# Fitting a minibinder to human KAT2A

The starting design is a 93-residue minibinder that lays its β-strands across helices and neighboring loops of the N-acetyltransferase domain of human histone acetyltransferase KAT2A. Every complex described here is modeled, and every binding outcome is a prediction from those models.

Target sequence: VIGNSLTPKANRRVLLWLVGLQNVFSHQLPRMPKEYIARLVFDPKHKTLALIKDGRVIGGICFRMFPTQGFTEIVFCAVTSNEQVKGYGTHLMNHLKEYHIKHNILYFLTYADEYAIGYFKKQGFSKDIKVPKSRYLGYIKDYEGATLMECELN

Starting binder: GLEVEVNYPIMFGGDKEIFYIIIKIDGNNVVIKVIIDKNGNQIIQILSEDDELTKEEIKAIKKALRKLIKKNKKDKKLVRILRKVIKYLDKLQ

A model of the two together, with the target as the first chain:
């Protein structure tokens, strides 16, 4: 899990990996504005579980934790096209679930576009939302045409 | 010639202003981090996938930044930051 720090010290490896993540997300999410993707990836409040192969970023899951609200927002999830058939998407999600269980956050929320609903259902997400609306309203970003989905972690 | 793409700079505010300029030169990623403290002191850091930028790469970056200035003349803060970056790049040649 990596994230940006706004400290004066250069973190060369982290910054270059964040650029690689922004490139992967932009290529795999063409309807999402490039500037928006970059802003969230470099935002210190967001973290990304990065998939690195041979020193290169090939995928990741960008998320934001809301521990006081009891959930994490899944913001971007992508793997490069040439790596998608290898099950990396499921492996990334399983690792992210384990990470959050260790941090005592047992709910994921995401606004899924029409192309992602099948992937999220396979990962254990559903449209049945147990987290009360009062706890997530104003904290997560909705998108026109997207469906709110939830995963309860065991 | 070198193919250069420059993304619109990303800014974060707070105790210090921090700008990120994301640049791609023939597939090579470069990020320029600009930090300006409350006293006006600045730190400019250039991070490239290759260890060093060539003189031709620096020239291409400056050209792209000048184009970005021309497109965004109304944004006085952006223009000021980009000019500082160009001046820093001049020193690397």

Binder I10, F12, Y20 and I22 gather around target F42, while binder V31 and L47 rest on the helix bearing target R12, L15 and V19. Binder I18, K33, I35 and Q45 meet the target's N-terminal loop.

Each candidate is made from, and compared with, the parent sequence, meaning the best design so far. Residues belong to the binder unless identified as the target's.

## 1. M11F+K24D

What does M11F+K24D do at the fringe of the interface? The pair is predicted to be neutral, and the parent sequence stays. M11 only grazes target R39, whereas F11 hydrogen-bonds to it through the backbone, which requires no aromatic ring. D24 gives up the faint contact of K24 with target N23, and N7 loses its hydrogen bond to target Q22.

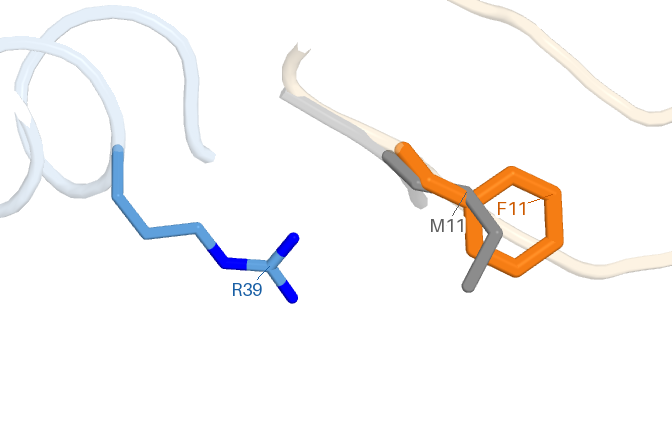
M11F beside target R39, with the old side chain in gray, the new one in orange and the target in blue. Dashes in these pictures mark polar contacts in a single prediction; the text goes by what most predictions agree on, which may be fewer bonds.

## 2. N7V

How does a nonpolar loop residue fare in N7V? Predicted binding is weaker. N7 hydrogen-bonds to target Q22, which a valine side chain cannot do. That may explain the cost, but the candidate's placement is too uncertain to reveal new contacts.

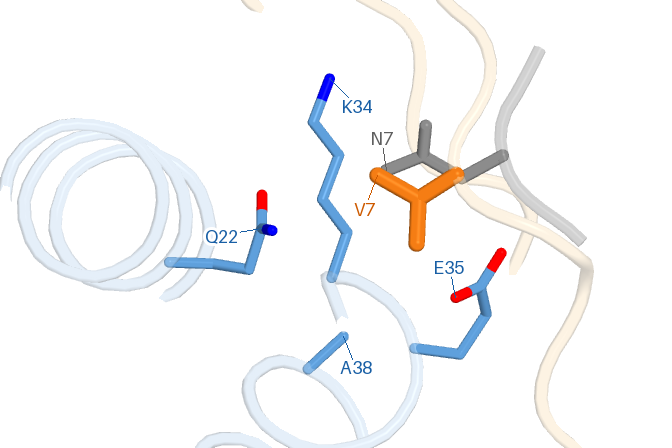
N7V with target Q22, K34, E35 and A38.

## 3. K33R+D51E

What happens when K33R+D51E lengthens both side chains and keeps their charges? Predicted binding is about the same, so neither mutation is kept. K33 hydrogen-bonds to the backbone of target T7, and R33 also reaches that of target L6. E51, like D51, only brushes target R12, while I10 slips off target R39.

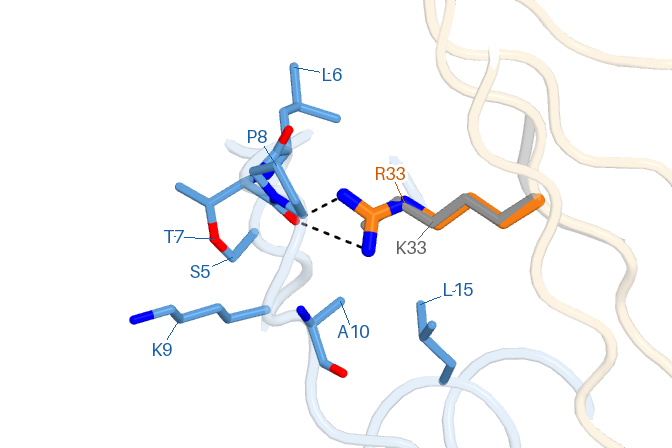
K33R along the target loop from S5 to A10, with target L15.

## 4. I10Y+S48M

How does the interface respond to the added bulk of I10Y+S48M? The pair is predicted to be strongly deleterious. In the parent sequence, I10 nestles against target A38, R39 and F42, and the S48 backbone bonds to target R12. Tyrosine may be too large for the isoleucine's site, but with no reliable model of this complex, neither mutation can be singled out.

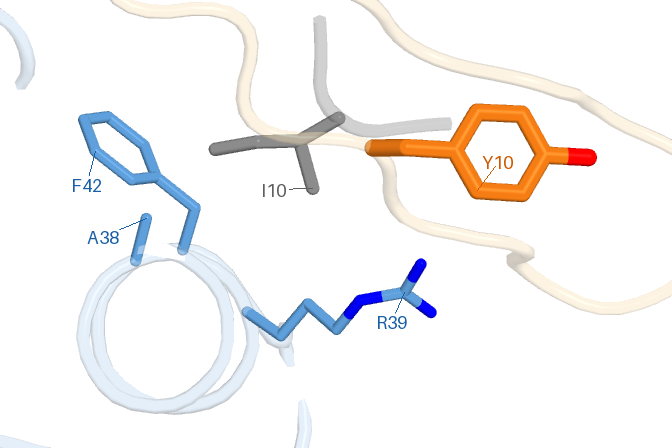
I10Y with target A38, R39 and F42.

## 5. F12I+E49D

What about the smaller side chains of F12I+E49D? They are predicted to be harmless, but bring no gain and are dropped. F12 touches target L6, F42, D43 and P44, of which I12 retains only F42. Position 49 remains marginal. New contacts elsewhere, including L47 against target L16, may offset the loss.

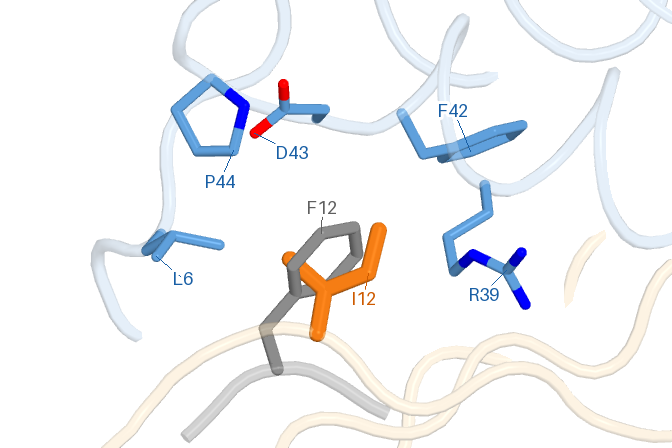
F12I with target L6, R39, F42, D43 and P44.

## 6. Y8I

Does removing an aromatic ring with Y8I matter? The mutation is predicted to be neutral and is left behind. Both residues merely skim target E35, suggesting that the ring contributes little here.

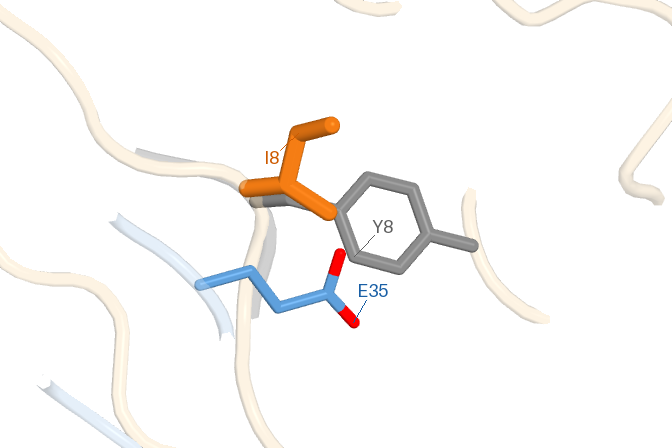
Y8I beside target E35.

## 7. K33H

What follows when K33H replaces a flexible amine with a compact ring? Predicted binding is stronger, and this candidate becomes the parent sequence. The lysine's hydrogen bond to the backbone of target T7 gives way to histidine resting on target A10. Y20 also gains contact with target L15, and the E49 backbone bonds to target R12, so the benefit may come from a better overall seating.

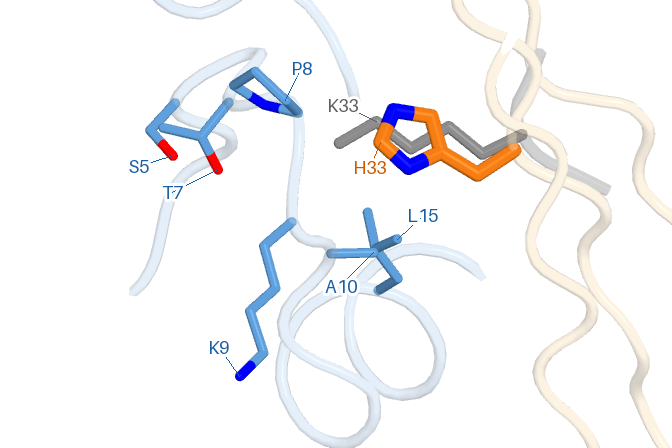
K33H among target T7, P8, A10 and L15.

## 8. N7A+H33R

Where does N7A+H33R take the new parent sequence? Predicted binding is far weaker. Alanine lacks the amide of N7, which now bonds to target K34, and arginine replaces the ring lying on target A10. The new contacts cannot be trusted. Because arginine was tolerated in candidate 3 and N7V was costly, N7A is the likelier cause, though it is not isolated.

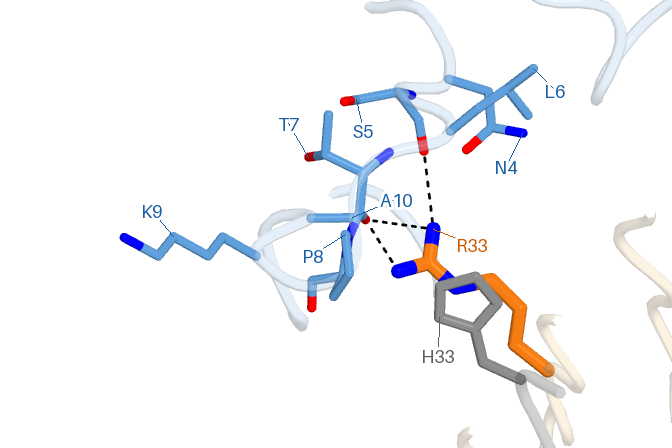
H33R beside the target loop from N4 to A10.

## 9. M11F+V31L

What do the larger hydrophobic residues of M11F+V31L bring? They are predicted to be beneficial, and both join H33 in the parent sequence. V31 scarcely reaches target L15, L16 and V19, whereas L31 sits against target L15, V19 and F42. F11 has no lasting contact, losing the backbone bond from M11 to target R39. Leucine plausibly fills a hydrophobic gap, but the gain belongs to the pair.

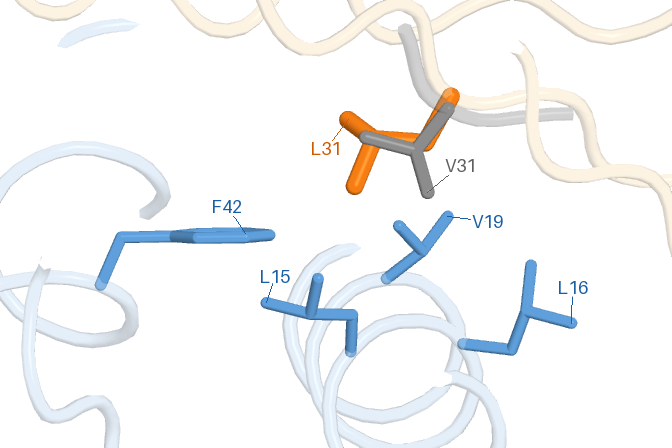
V31L with target L15, L16, V19 and F42.

## 10. K24E+L47F

How does K24E+L47F, a charge reversal plus a new ring, compare? The combination is predicted to be neutral and is not adopted. F47 keeps the leucine's contacts with target R12, L15 and L16 and adds target A10, while position 24 goes from slight contact to nothing steady. Losses elsewhere, including I10 on target R39 and I22 on target Q22, may cancel any gain.

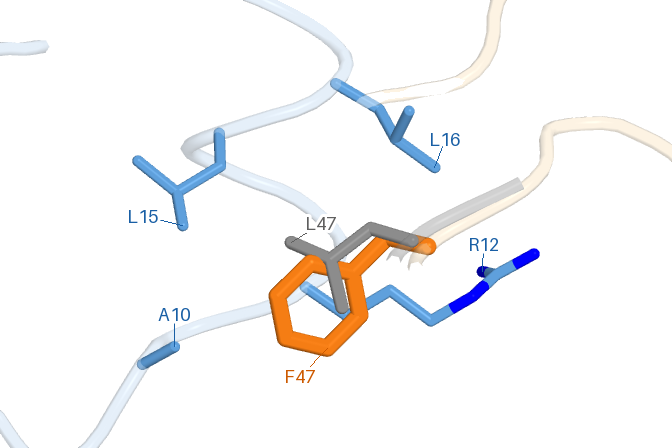
L47F with target A10, R12, L15 and L16.

## 11. S48Q

Does the longer polar side chain of S48Q make a difference? Predicted binding hardly moves, and serine stays. Either residue bonds to target R12 through its own backbone, which probably explains the indifference.

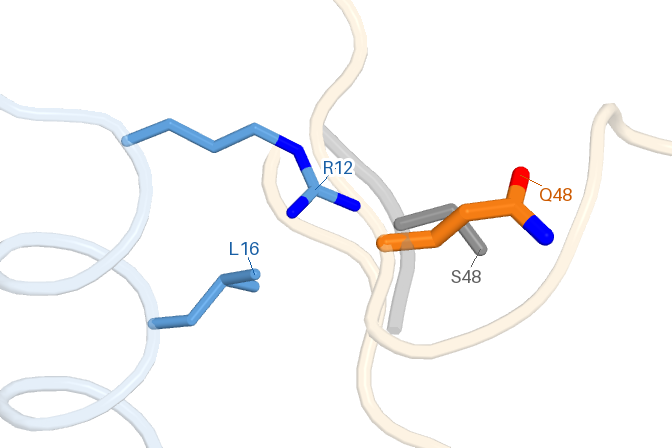
S48Q near target R12 and L16.

## 12. F12K

What if F12K puts a positive charge in place of the ring? The mutation is predicted to be very harmful. F12 covers target L6, R39, F42 and D43, but K12 finds no stable partner, even with that aspartate available. Nearby I10 also loses target A38 and R39. Since isoleucine was tolerated in candidate 5, this site seems to need nonpolar character more than aromaticity.

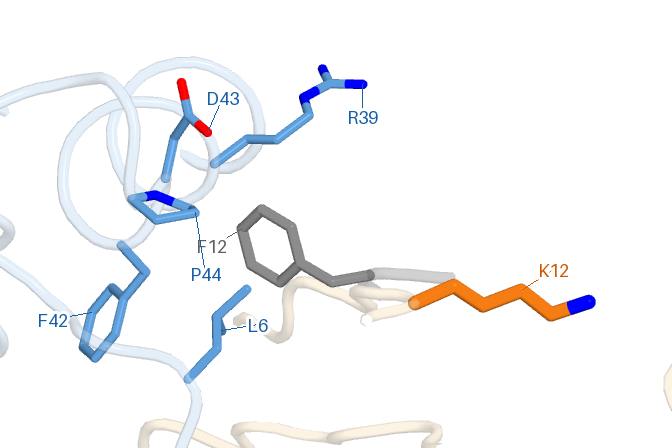
F12K with target L6, R39, F42, D43 and P44.

## 13. Y20M+L31Y

Can Y20M+L31Y move a tyrosine from one strand to the next? The exchange is predicted to be severely deleterious, and the binder cannot be placed reliably. Y20 had bonded to target N4 and leaned on target L6 and F42, while L31 had met target L15, V19 and F42. Methionine lacks the ring and hydroxyl, and Y31 may crowd its site. Either or both could be responsible.

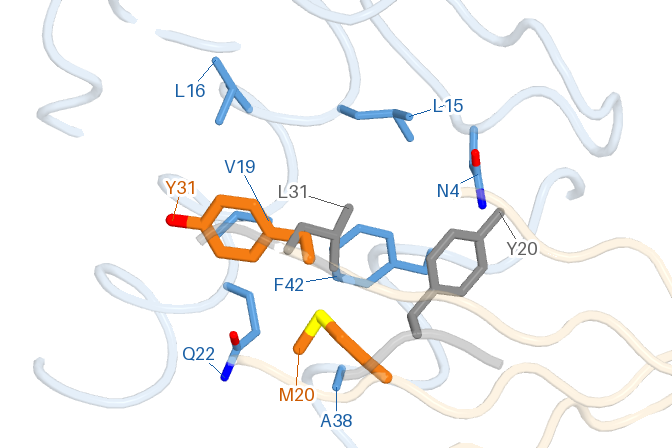
Y20M+L31Y with target N4, L15, V19 and F42 among the surrounding residues.

## 14. F12K+K24D

Does lysine behave differently alongside a new acid, in F12K+K24D? Predicted binding is again far weaker than for the parent sequence. K12 loses the hydrophobic contacts of F12, I10 again leaves target A38 and R39, and D24 lacks even the light touch of K24 on target N23 and H27. F12K alone is enough for a drop of this kind, and K24D does not rescue it.

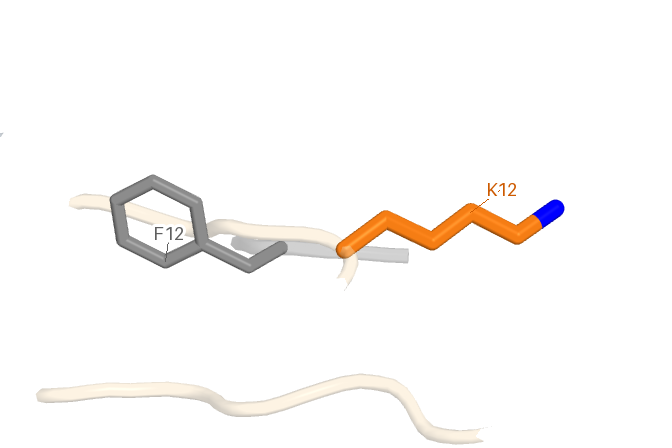
F12K with the old binder laid onto the new pose, where no target residue is near enough to draw.

## 15. N7V+F11E

What comes of pairing valine with glutamate in N7V+F11E? The candidate is predicted to be harmful to binding. V7 trades the hydrogen bond to target Q22 for packing against target K34 and E35. E11 gains a backbone bond to target R39, but F12 loses that residue and I10 loses target F42. Together with candidate 2, this suggests that valine's packing is a poor substitute for asparagine's polar contact.

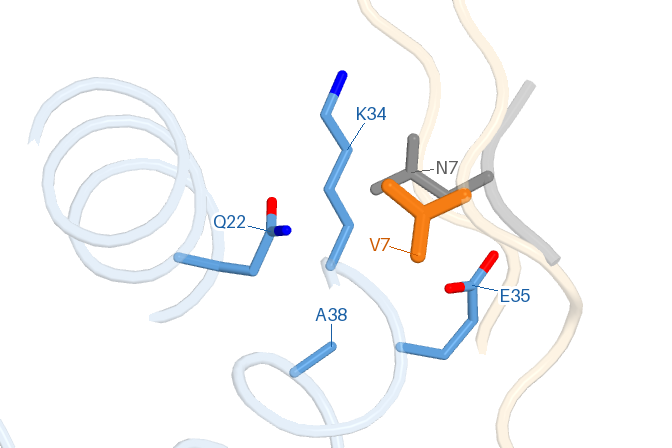
N7V among target Q22, K34, E35 and A38.

## 16. Y20L

How does a purely nonpolar side chain serve in Y20L? Predicted binding is much weaker. L20 still touches target L6 and F42, but the tyrosine's hydrogen bond to target N4 is gone. I10 also loses target F42, and I22 loses target V19. The hydroxyl, the flat ring or both may help seat the sheet.

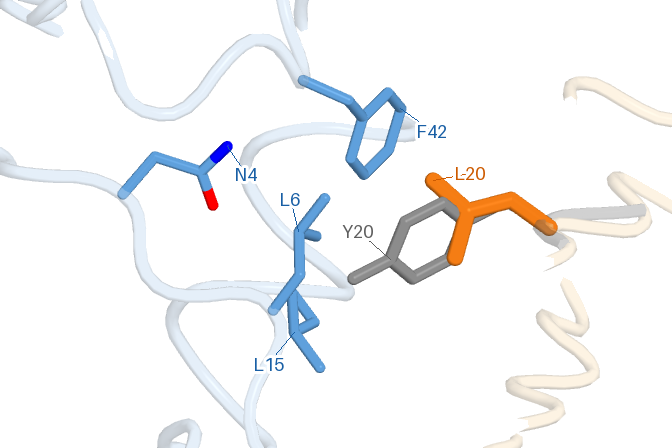
Y20L with target N4, L6, L15 and F42.

## 17. H33R+L47F

What happens when two previously tried mutations meet in H33R+L47F? Together they are predicted to be helpful, and both are kept. H33 only skirts the target in this parent sequence, whereas R33 hydrogen-bonds to the backbone of target T7 and P8, a natural role for its guanidinium group. F47 adds target A10 to the leucine's contacts, and E49 gains a backbone bond to target R12 and packing against target L16. Neither new residue brought a gain in its earlier pairings, so the benefit may depend on the combination and its surroundings.

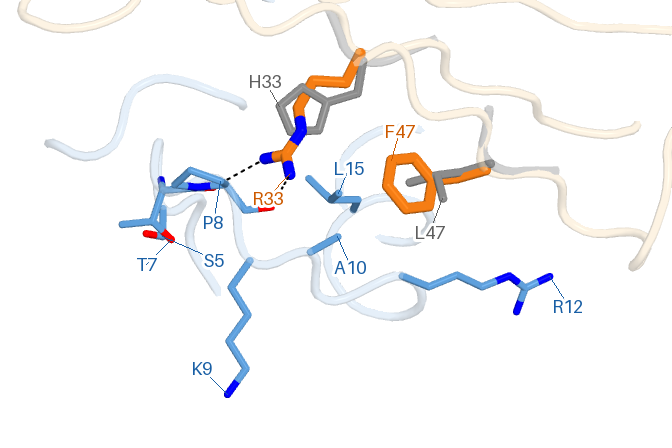
H33R+L47F with target T7, P8, A10, R12 and L15.

## The resulting design and what the target favors

Candidate 17 is the best overall, carrying M11F+V31L+K33R+L47F relative to the start. Its predicted binding is far stronger than that of the starting design, although confidence in the modeled interface is moderate.

Final binder: GLEVEVNYPIFFGGDKEIFYIIIKIDGNNVLIRVIIDKNGNQIIQIFSEDDELTKEEIKAIKKALRKLIKKNKKDKKLVRILRKVIKYLDKLQ

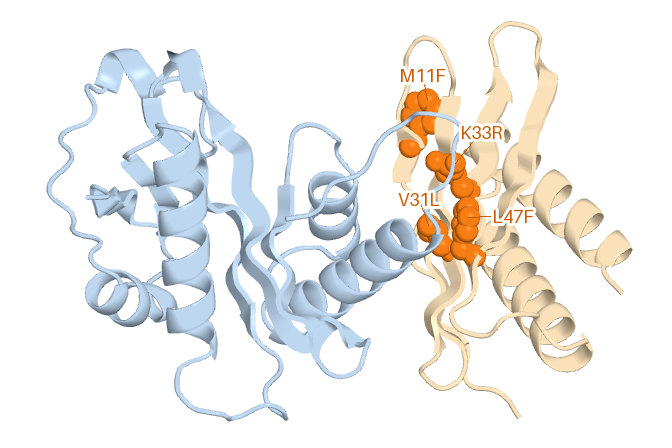
The final complex, with the target in pale blue, the binder in pale orange and side chains that differ from the start as orange spheres.

The predictions favor a hydrophobic cluster around target F42, formed by I10, F12, Y20, I22 and L31. Tyrosine is preferred at position 20, where it also bonds to target N4, and position 12 appears to need a nonpolar side chain. Leucine at 31 and phenylalanine at 47 suit the surface around target L15, though each arrived with another mutation.

Around this core, the predictions favor asparagine at 7 for hydrogen bonding. Position 33 depends on context: histidine improves on lysine, and arginine, bonding to the target loop's backbone, improves on histidine when paired with F47. Positions 8, 24 and 48 accept some substitutions with little effect.

The changes to avoid are lysine at 12, leucine at 20 and valine at 7. Alanine at 7, methionine at 20 or 48, and tyrosine at 10 or 31 are also suspect, though the evidence against them comes only from paired mutations.